Researcher: The binder covers a mostly helical surface of a VRR-NUC domain-containing protein from Spirochaetales, where glutamates and arginines lie beside hydrophobic side chains.

The target sequence is: MNALRDVPESEVVREVKEVIRITGLKLQRINTGSFAIGEGRAKRFVKTAEAGTLDFEGYDNFGRFLAIECKRPVGGRLSDAQAARIGDINRKGGVAFVVISGNEALEKLREAGCI

The starting minibinder, of 83 residues, is: MPADYDMDAEYEKVRPSLTPAELHFMLFAKLIKKARTRERREYYYGLLRRVARENPISPVLRRIVRLGLAAARERRRLREAAQ

A model of the two together, with the target as the first chain:
């Protein structure tokens, strides 16, 4: 039995992008960090999304809110805000889950009836 | 010639009819095509071979992927020759 792959979260994100392309689902990659604008004393930091926003958000073919969080297979952890958002989405009739691979994303999308 | 093959266009012609195993097969093919290192390509090839060994994959999809991956290898060869 193989241990979990030791790959960065960015590789999981790349895999999920391909899942979205092959399934045609309407999900958008969300920038969830911050970035600097300007230089020196004029430098400012801009938040890109609310805390807990997942890596991919959009809707499935039935109009249900659909959100996927990617985590590195080894040592990846949800923040409290992410866990709360996943729970809230699922409770309200959407579909949200965490994955460590594109393969897992495809499986979970099928199980949830999104594809 | 083989480098001009458009796997994505050919995939769209069969996409509605694929089984779950065939979706995984296509996912791995696309990941091989886009992988930046030989190590990642070999990893995805292993997954592709396993799913094809354990599940029926239609002859049409097998041909699409075979030609698509051959085209990707040729494109990579041409890029490396131009460096």
């Amino acid at each position: 039995m193989n241990a979990l792959r030791d790959v960065p979260e960015s590789e999981v994100v790349r895999e999920v992008k391909e899942v979205i392309r092959i399934t045609g689902l309407k999900l958008q990659r969300i920038n969830t960090g911050s970035f600097a604008i300007g230089e020196g004393r004029a430098k400012r930091f801009v938040k890109t999304a609310e805390a807990g926003t997942l890596d991919f958000e959009g809707y499935d073919n039935f109009g249900r809110f659909l959100a996927i969080e990617c985590k590195r297979p080894v040592g990846g952890r949800l923040s409290d805000a992410q866990a709360a958002r996943i729970g809230d989405i699922n409770r309200k009739g959407g579909v949200a889950f965490v994955v460590i691979s594109g393969n897992e994303a495809l499986e979970k999308l099928r199980e949830a009836g999104c594809i | 010639m083989p480098a001009d093959y458009d796997m994505d266009a050919e995939y769209e012609k069969v996409r509605p009819s694929l089984t779950p195993a065939e979706l995984h097969f296509m996912l791995f093919a696309k990941l091989i095509k886009k992988a930046r290192t030989r190590e990642r390509r070999e990893y995805y090839y292993g997954l592709l071979r396993r799913v094809a060994r354990e599940n029926p994959i239609s002859p049409v999809l097998r041909r699409i992927v075979r030609l698509g991956l051959a085209a990707a290898r040729e494109r990579r060869r041409l890029r490396e020759a131009a460096q």

Modeller: The binder's second helix runs along that surface, with further contacts from its first and third. Every structure and binding outcome here comes from computation, with no measurement behind it.

Researcher: In the binder's second helix, Leu31 rests against target Glu15 and Glu18. What does L31K do?

Modeller: Predicted binding is far weaker than for the start, which stays in place. No reliable binding pose emerges. Lysine might seem suited to glutamates, but leucine probably fits against their carbon stems, where burying a charge is costly.

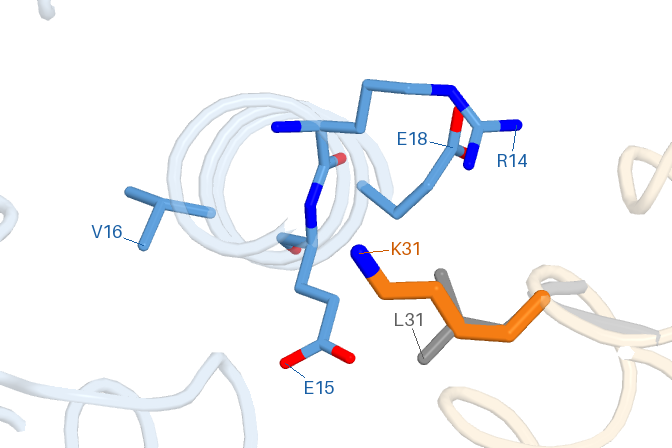
L31K laid onto the earlier pose near target Glu15 and Glu18, with the old side chain gray, the new one orange and target residues blue. In every panel, a dashed line is a polar contact in that particular model; the description keeps to bonds found in a majority of the models.

Researcher: Binder His24, in the same helix, hydrogen-bonds to target Asn103 and touches Leu106 and Glu107. What about H24Q?

Modeller: Predicted binding is stronger, making this the best design so far. Gln24 keeps the Asn103 bond and the Leu106 contact. Its flexible amide may form that bond more comfortably than the ring does.

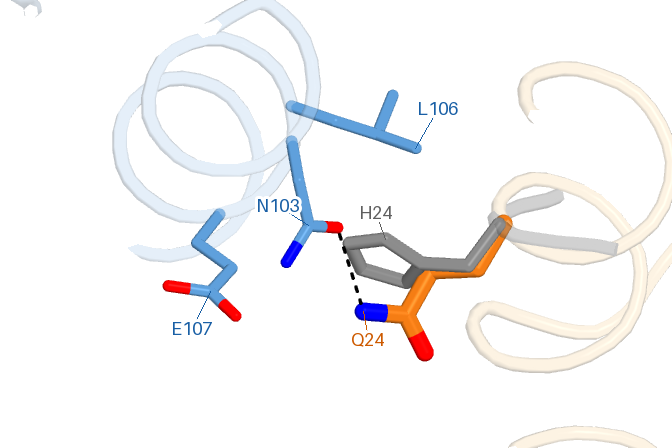
H24Q beside target Asn103, Leu106 and Glu107.

Researcher: Y43A removes a ring in the binder's third helix that lies against target Arg5. Does that matter?

Modeller: Predicted binding is about the same, and the change is not kept. Ala43 touches target Leu4 instead, and its neighbours also gain contacts near the target's N-terminus, perhaps compensating.

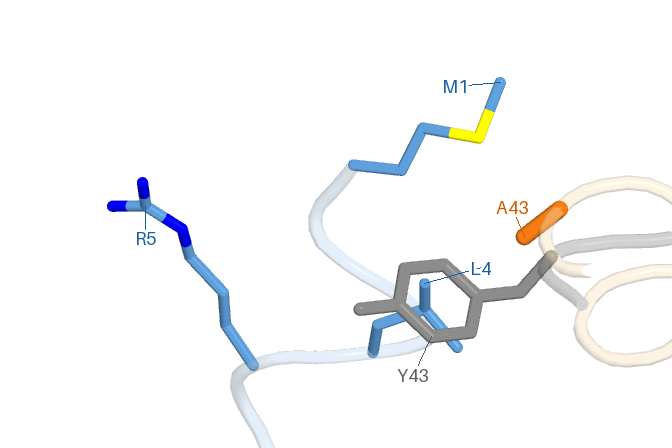
Y43A with target Met1, Leu4 and Arg5.

Researcher: Binder Tyr11, in the first helix, touches target Ile22 and hydrogen-bonds to its backbone. Binder Lys30, in the second, meets Ile22 too and forms a salt bridge with target Glu18. How do Y11F and K30Q fare together?

Modeller: They weaken predicted binding and are dropped. Phe11 has no lasting contact, while Gln30 keeps the packing without the salt bridge. Losing the hydroxyl, the charge or both could be responsible.

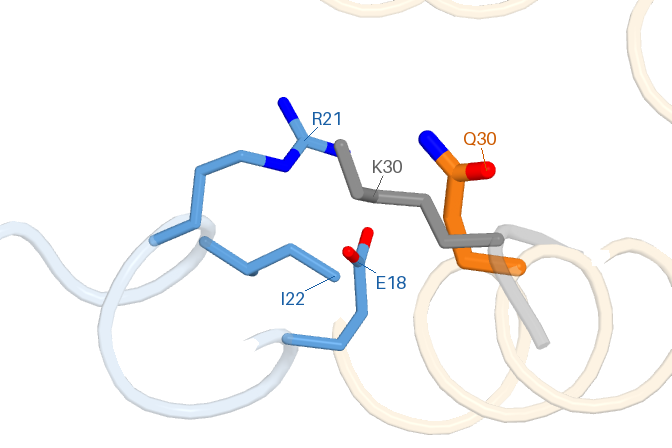
K30Q near target Glu18, Arg21 and Ile22.

Researcher: And K33A with R36D? Binder Lys33, in the second helix, has no regular partner, and Arg36, in the following loop, sits near target Arg14.

Modeller: This pair gives stronger predicted binding, and both changes join H24Q. Neither new residue holds a target contact. Relief of repulsion between the arginines could help, as could alanine's preference for helices, but this design cannot separate them.

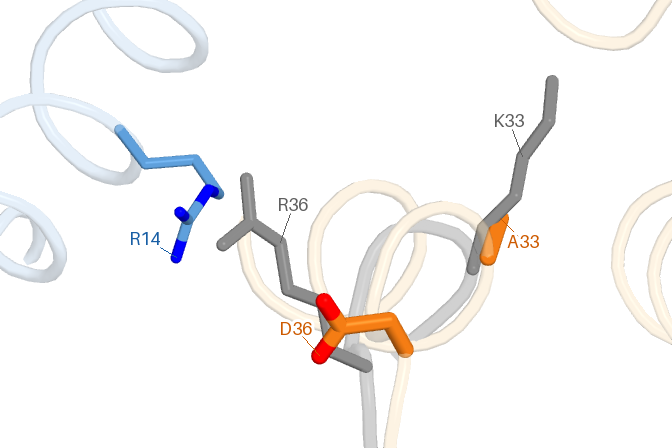
R36D and K33A, shown with target Arg14.

Researcher: Binder Leu27, midway along the second helix, nestles among target Glu18, Val19, Gly102 and Leu106. What happens with L27F?

Modeller: Binding is predicted to be far weaker, so leucine stays. Phe27 additionally reaches target Glu15 and Asn103, but binder Leu31 and Lys34 lose their packing against Glu18, as does binder Arg40 against target Glu11. The ring may be too bulky to let its neighbours settle.

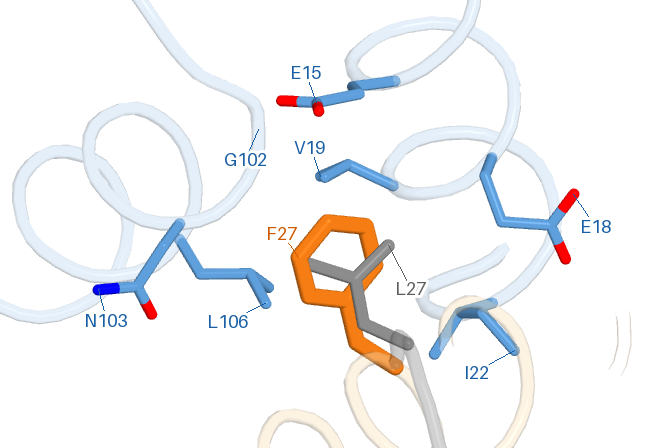
L27F among target Glu15, Glu18, Val19, Gly102, Asn103 and Leu106.

Researcher: Binder Arg15, in the first helix, hydrogen-bonds to the backbone of target Thr23, while binder Tyr43 leans on target Arg5. What comes of R15E with Y43K?

Modeller: Predicted binding drops sharply, and neither is kept. Binder Glu15 only grazes the target. Lys43 forms salt bridges with target Glu11 and Glu15, but binder Tyr44 loses its bond to Glu11. Glutamate cannot replace arginine as a hydrogen-bond donor, and lysine may compete with its neighbours; either could hurt.

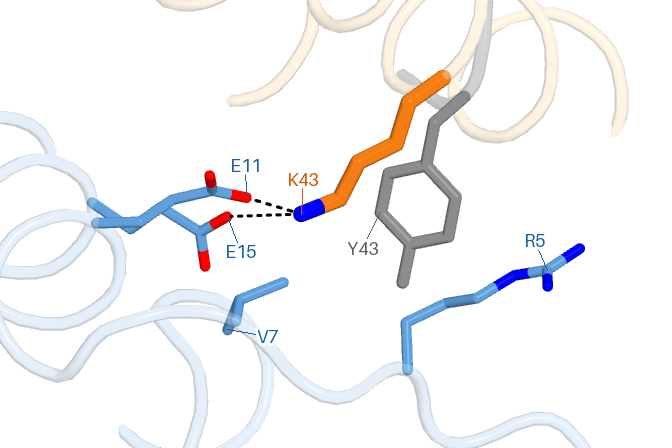
Y43K with target Arg5, Glu11 and Glu15.

Researcher: In the binder's second helix, Phe28 lies against target Asn103. How does F28L compare?

Modeller: It is far weaker in predicted binding, so phenylalanine remains. Leu28 still touches Asn103, but binder Arg15 loses its backbone bond, and packing on target Glu18 thins. The broad ring may help seat the whole helix.

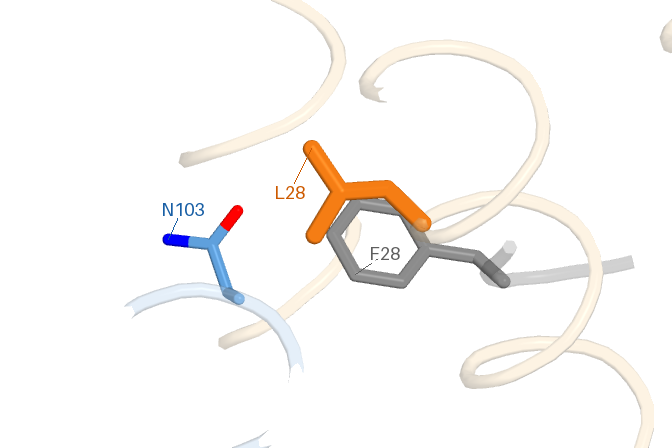
F28L next to target Asn103.

Researcher: Binder Leu31 contacts target Glu15 and Glu18, and Tyr44, in the binder's third helix, hydrogen-bonds to target Glu11 and Glu15. What about L31Y with Y44Q?

Modeller: The prediction is much weaker binding, and both are set aside. Tyr31 keeps the packing and adds a bond to the backbone of target Glu15, but Gln44 has no stable contact. Glutamine may be too short, or the new tyrosine too large.

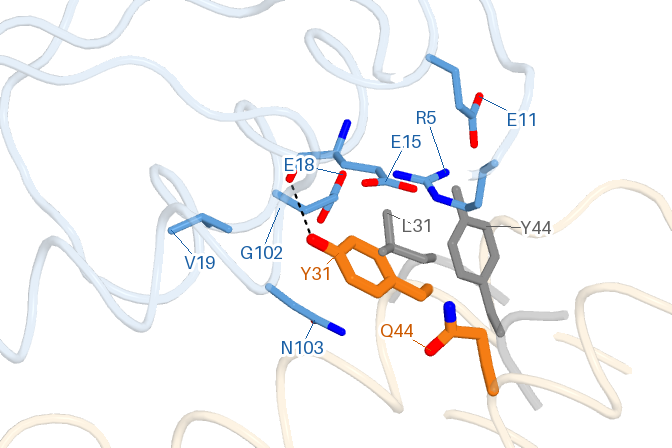
L31Y and Y44Q around target Glu11, Glu15 and Glu18.

Researcher: The binder's loop residue Asp36 has no persistent target contact. What if D36R restores the arginine?

Modeller: Predicted binding is essentially unchanged, and Asp36 stays. Arg36 again approaches target Arg14, so that repulsion seems to cost little. This points to K33A as the likelier source of the earlier gain, though contacts do not explain it.

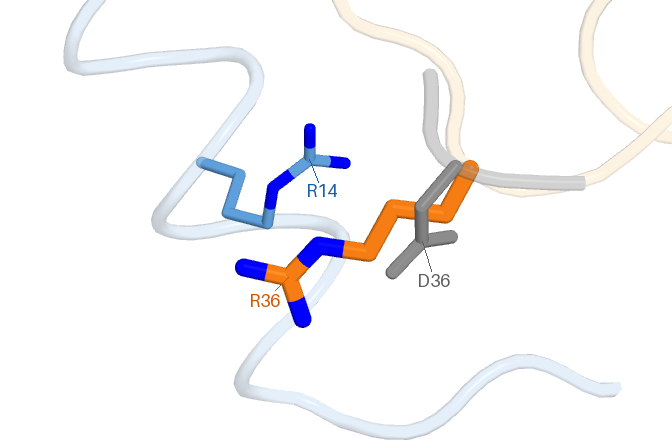
D36R alongside target Arg14.

Researcher: Binder Pro20, at the start of the second helix, touches target Arg110. What does P20F do?

Modeller: It strengthens predicted binding and becomes part of the best design so far. Phe20 spreads across target Leu106, Glu107, Arg110 and Ile115. The ring probably covers hydrophobic surface, including the stems of charged residues, that proline cannot reach.

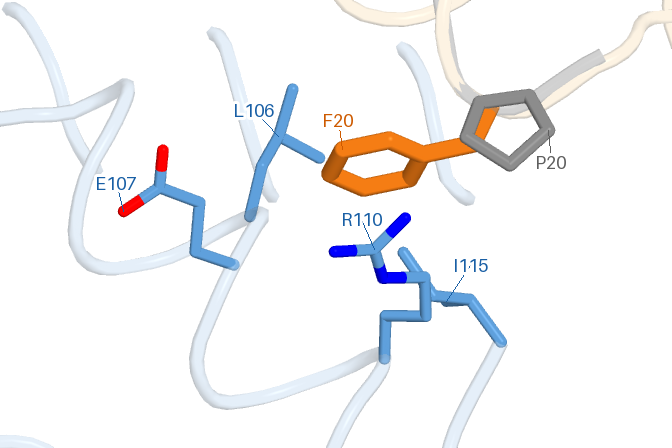
P20F with target Leu106, Glu107, Arg110 and Ile115.

Researcher: One helical turn along, binder Leu23 only brushes target Ile22, Leu106 and Ile115. And L23N?

Modeller: Predicted binding becomes far weaker, so Leu23 is retained. Asn23 settles against Ile22, but the binder shifts, and its Tyr11 and Arg15 lose their original backbone bonds. A polar amide probably suits these hydrophobic surroundings poorly, however light the leucine's contacts look.

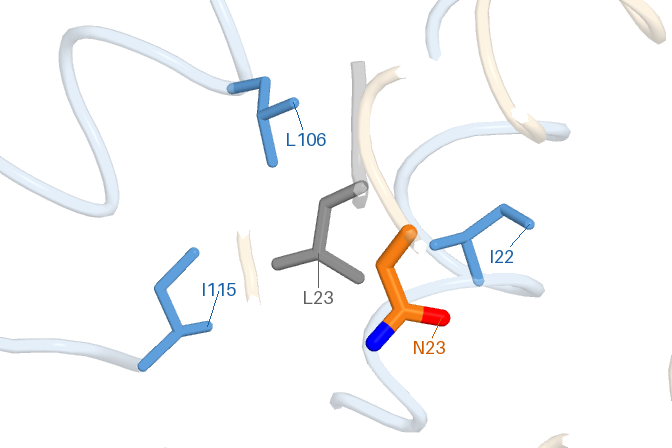
L23N near target Ile22, Leu106 and Ile115.

Researcher: Binder Tyr44 bonds to target Glu11 and Glu15 and also lies against the latter. How does Y44V fare alone?

Modeller: Weaker binding is predicted, and tyrosine stays. Val44 loses steady contact with the target, as Gln44 does. Tyrosine's long reach and terminal hydroxyl appear to suit these glutamates.

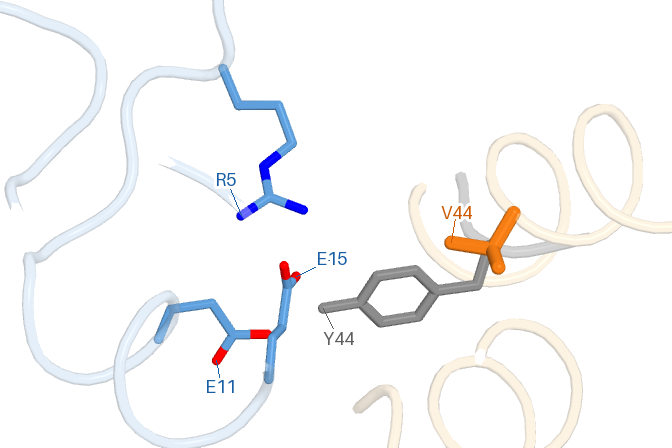
Y44V with target Arg5, Glu11 and Glu15.

Researcher: Binder Phe20 covers target Leu106, Glu107, Arg110 and Ile115, and binder Tyr43 touches and hydrogen-bonds to target Arg5. What about F20W with Y43L?

Modeller: Together they make predicted binding much weaker, and neither carries forward. Trp20 misses Ile115, and Leu43 has no consistent partner. Since alanine is tolerated at position 43, a poor tryptophan fit is plausible, but this design does not isolate it.

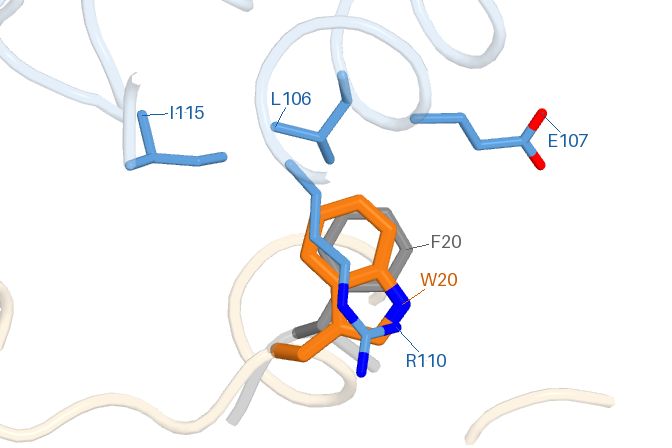
F20W beside target Leu106, Glu107, Arg110 and Ile115.

Researcher: Y43W puts a larger ring where the binder's tyrosine bonds to target Arg5. What follows?

Modeller: Predicted binding stays about level, so the change is not adopted. Trp43 rests on Arg5 without the hydrogen bond, suggesting that this bond contributes little.

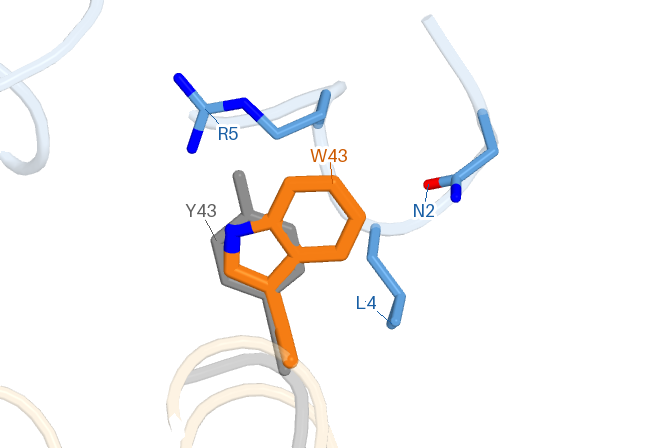
Y43W near target Asn2, Leu4 and Arg5.

Researcher: And F20V, replacing the binder ring that spans target Leu106, Glu107, Arg110 and Ile115?

Modeller: Predicted binding is weaker than for the best design so far, which keeps Phe20. Like proline, Val20 reaches only Arg110, and is probably too small to cover the patch.

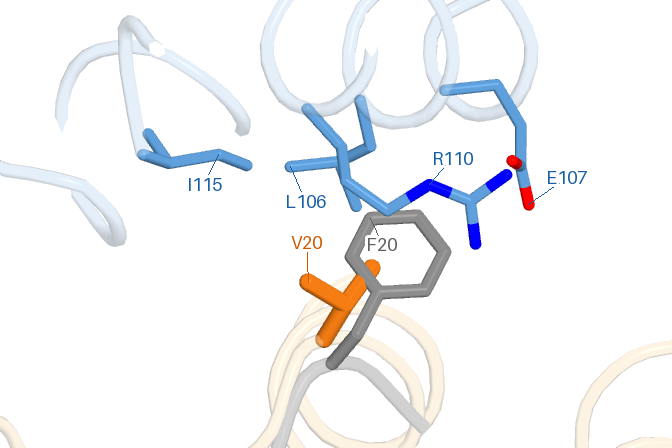
F20V with target Leu106, Glu107, Arg110 and Ile115.

Researcher: Binder Leu27 now contacts target Glu18, Val19, Ile22, Gly102 and Leu106, while Arg50, in the binder's third helix, has no lasting contact. What do L27W and R50V do?

Modeller: Predicted binding falls steeply, and both are discarded. The binder moves, with Trp27 against target Leu106 and Glu107 and Val50 against Ile22, while binder Phe28 leaves target Asn103. Crowding at position 27 would agree with L27F, though R50V may contribute.

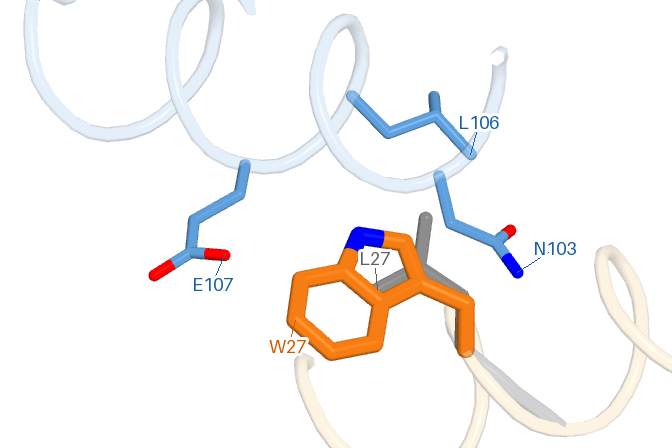
L27W, with the old binder laid onto the new pose, near target Asn103, Leu106 and Glu107.

Researcher: Which design is best overall?

Modeller: The one carrying P20F, H24Q, K33A and R36D. Its predicted binding is far stronger than the start's, and its interface is modelled with confidence.

Its sequence is: MPADYDMDAEYEKVRPSLTFAELQFMLFAKLIAKADTRERREYYYGLLRRVARENPISPVLRRIVRLGLAAARERRRLREAAQ

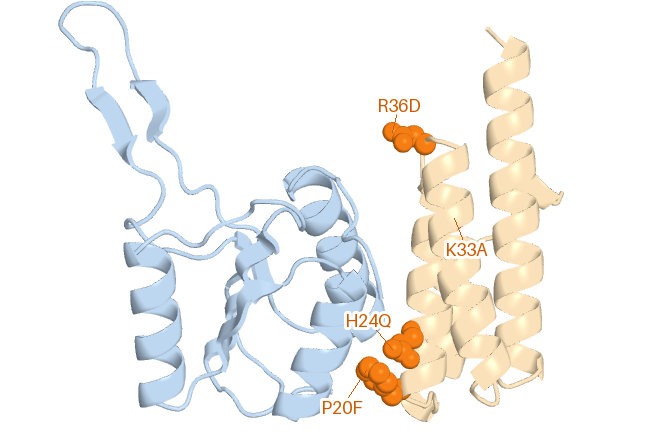
The whole final complex, with the target pale blue, the binder pale orange and side chains that differ from the start as orange spheres.

Researcher: What does this target want from a binder?

Modeller: The predictions favor a second helix with closely fitted hydrophobic side chains: phenylalanine at 20 over the patch around target Leu106 and Ile115, leucines at 23, 27 and 31, and phenylalanine at 28. Glutamine at 24 supplies a hydrogen bond to target Asn103, and tyrosine at 44 reaches target Glu11 and Glu15.

They also favor keeping binder Tyr11 and Arg15 for their bonds to the target backbone, and Lys30 for its salt bridge, though that evidence comes from paired changes. Alanine at 33 may help indirectly. Position 36 accepts aspartate or arginine, and 43 accepts alanine, tyrosine or tryptophan.

The predictions argue against polar or charged replacements at 23 and 31, large rings at 27, and smaller side chains at 20, 28 and 44. On this surface, an added contact seems worth little if it disturbs the packing around it.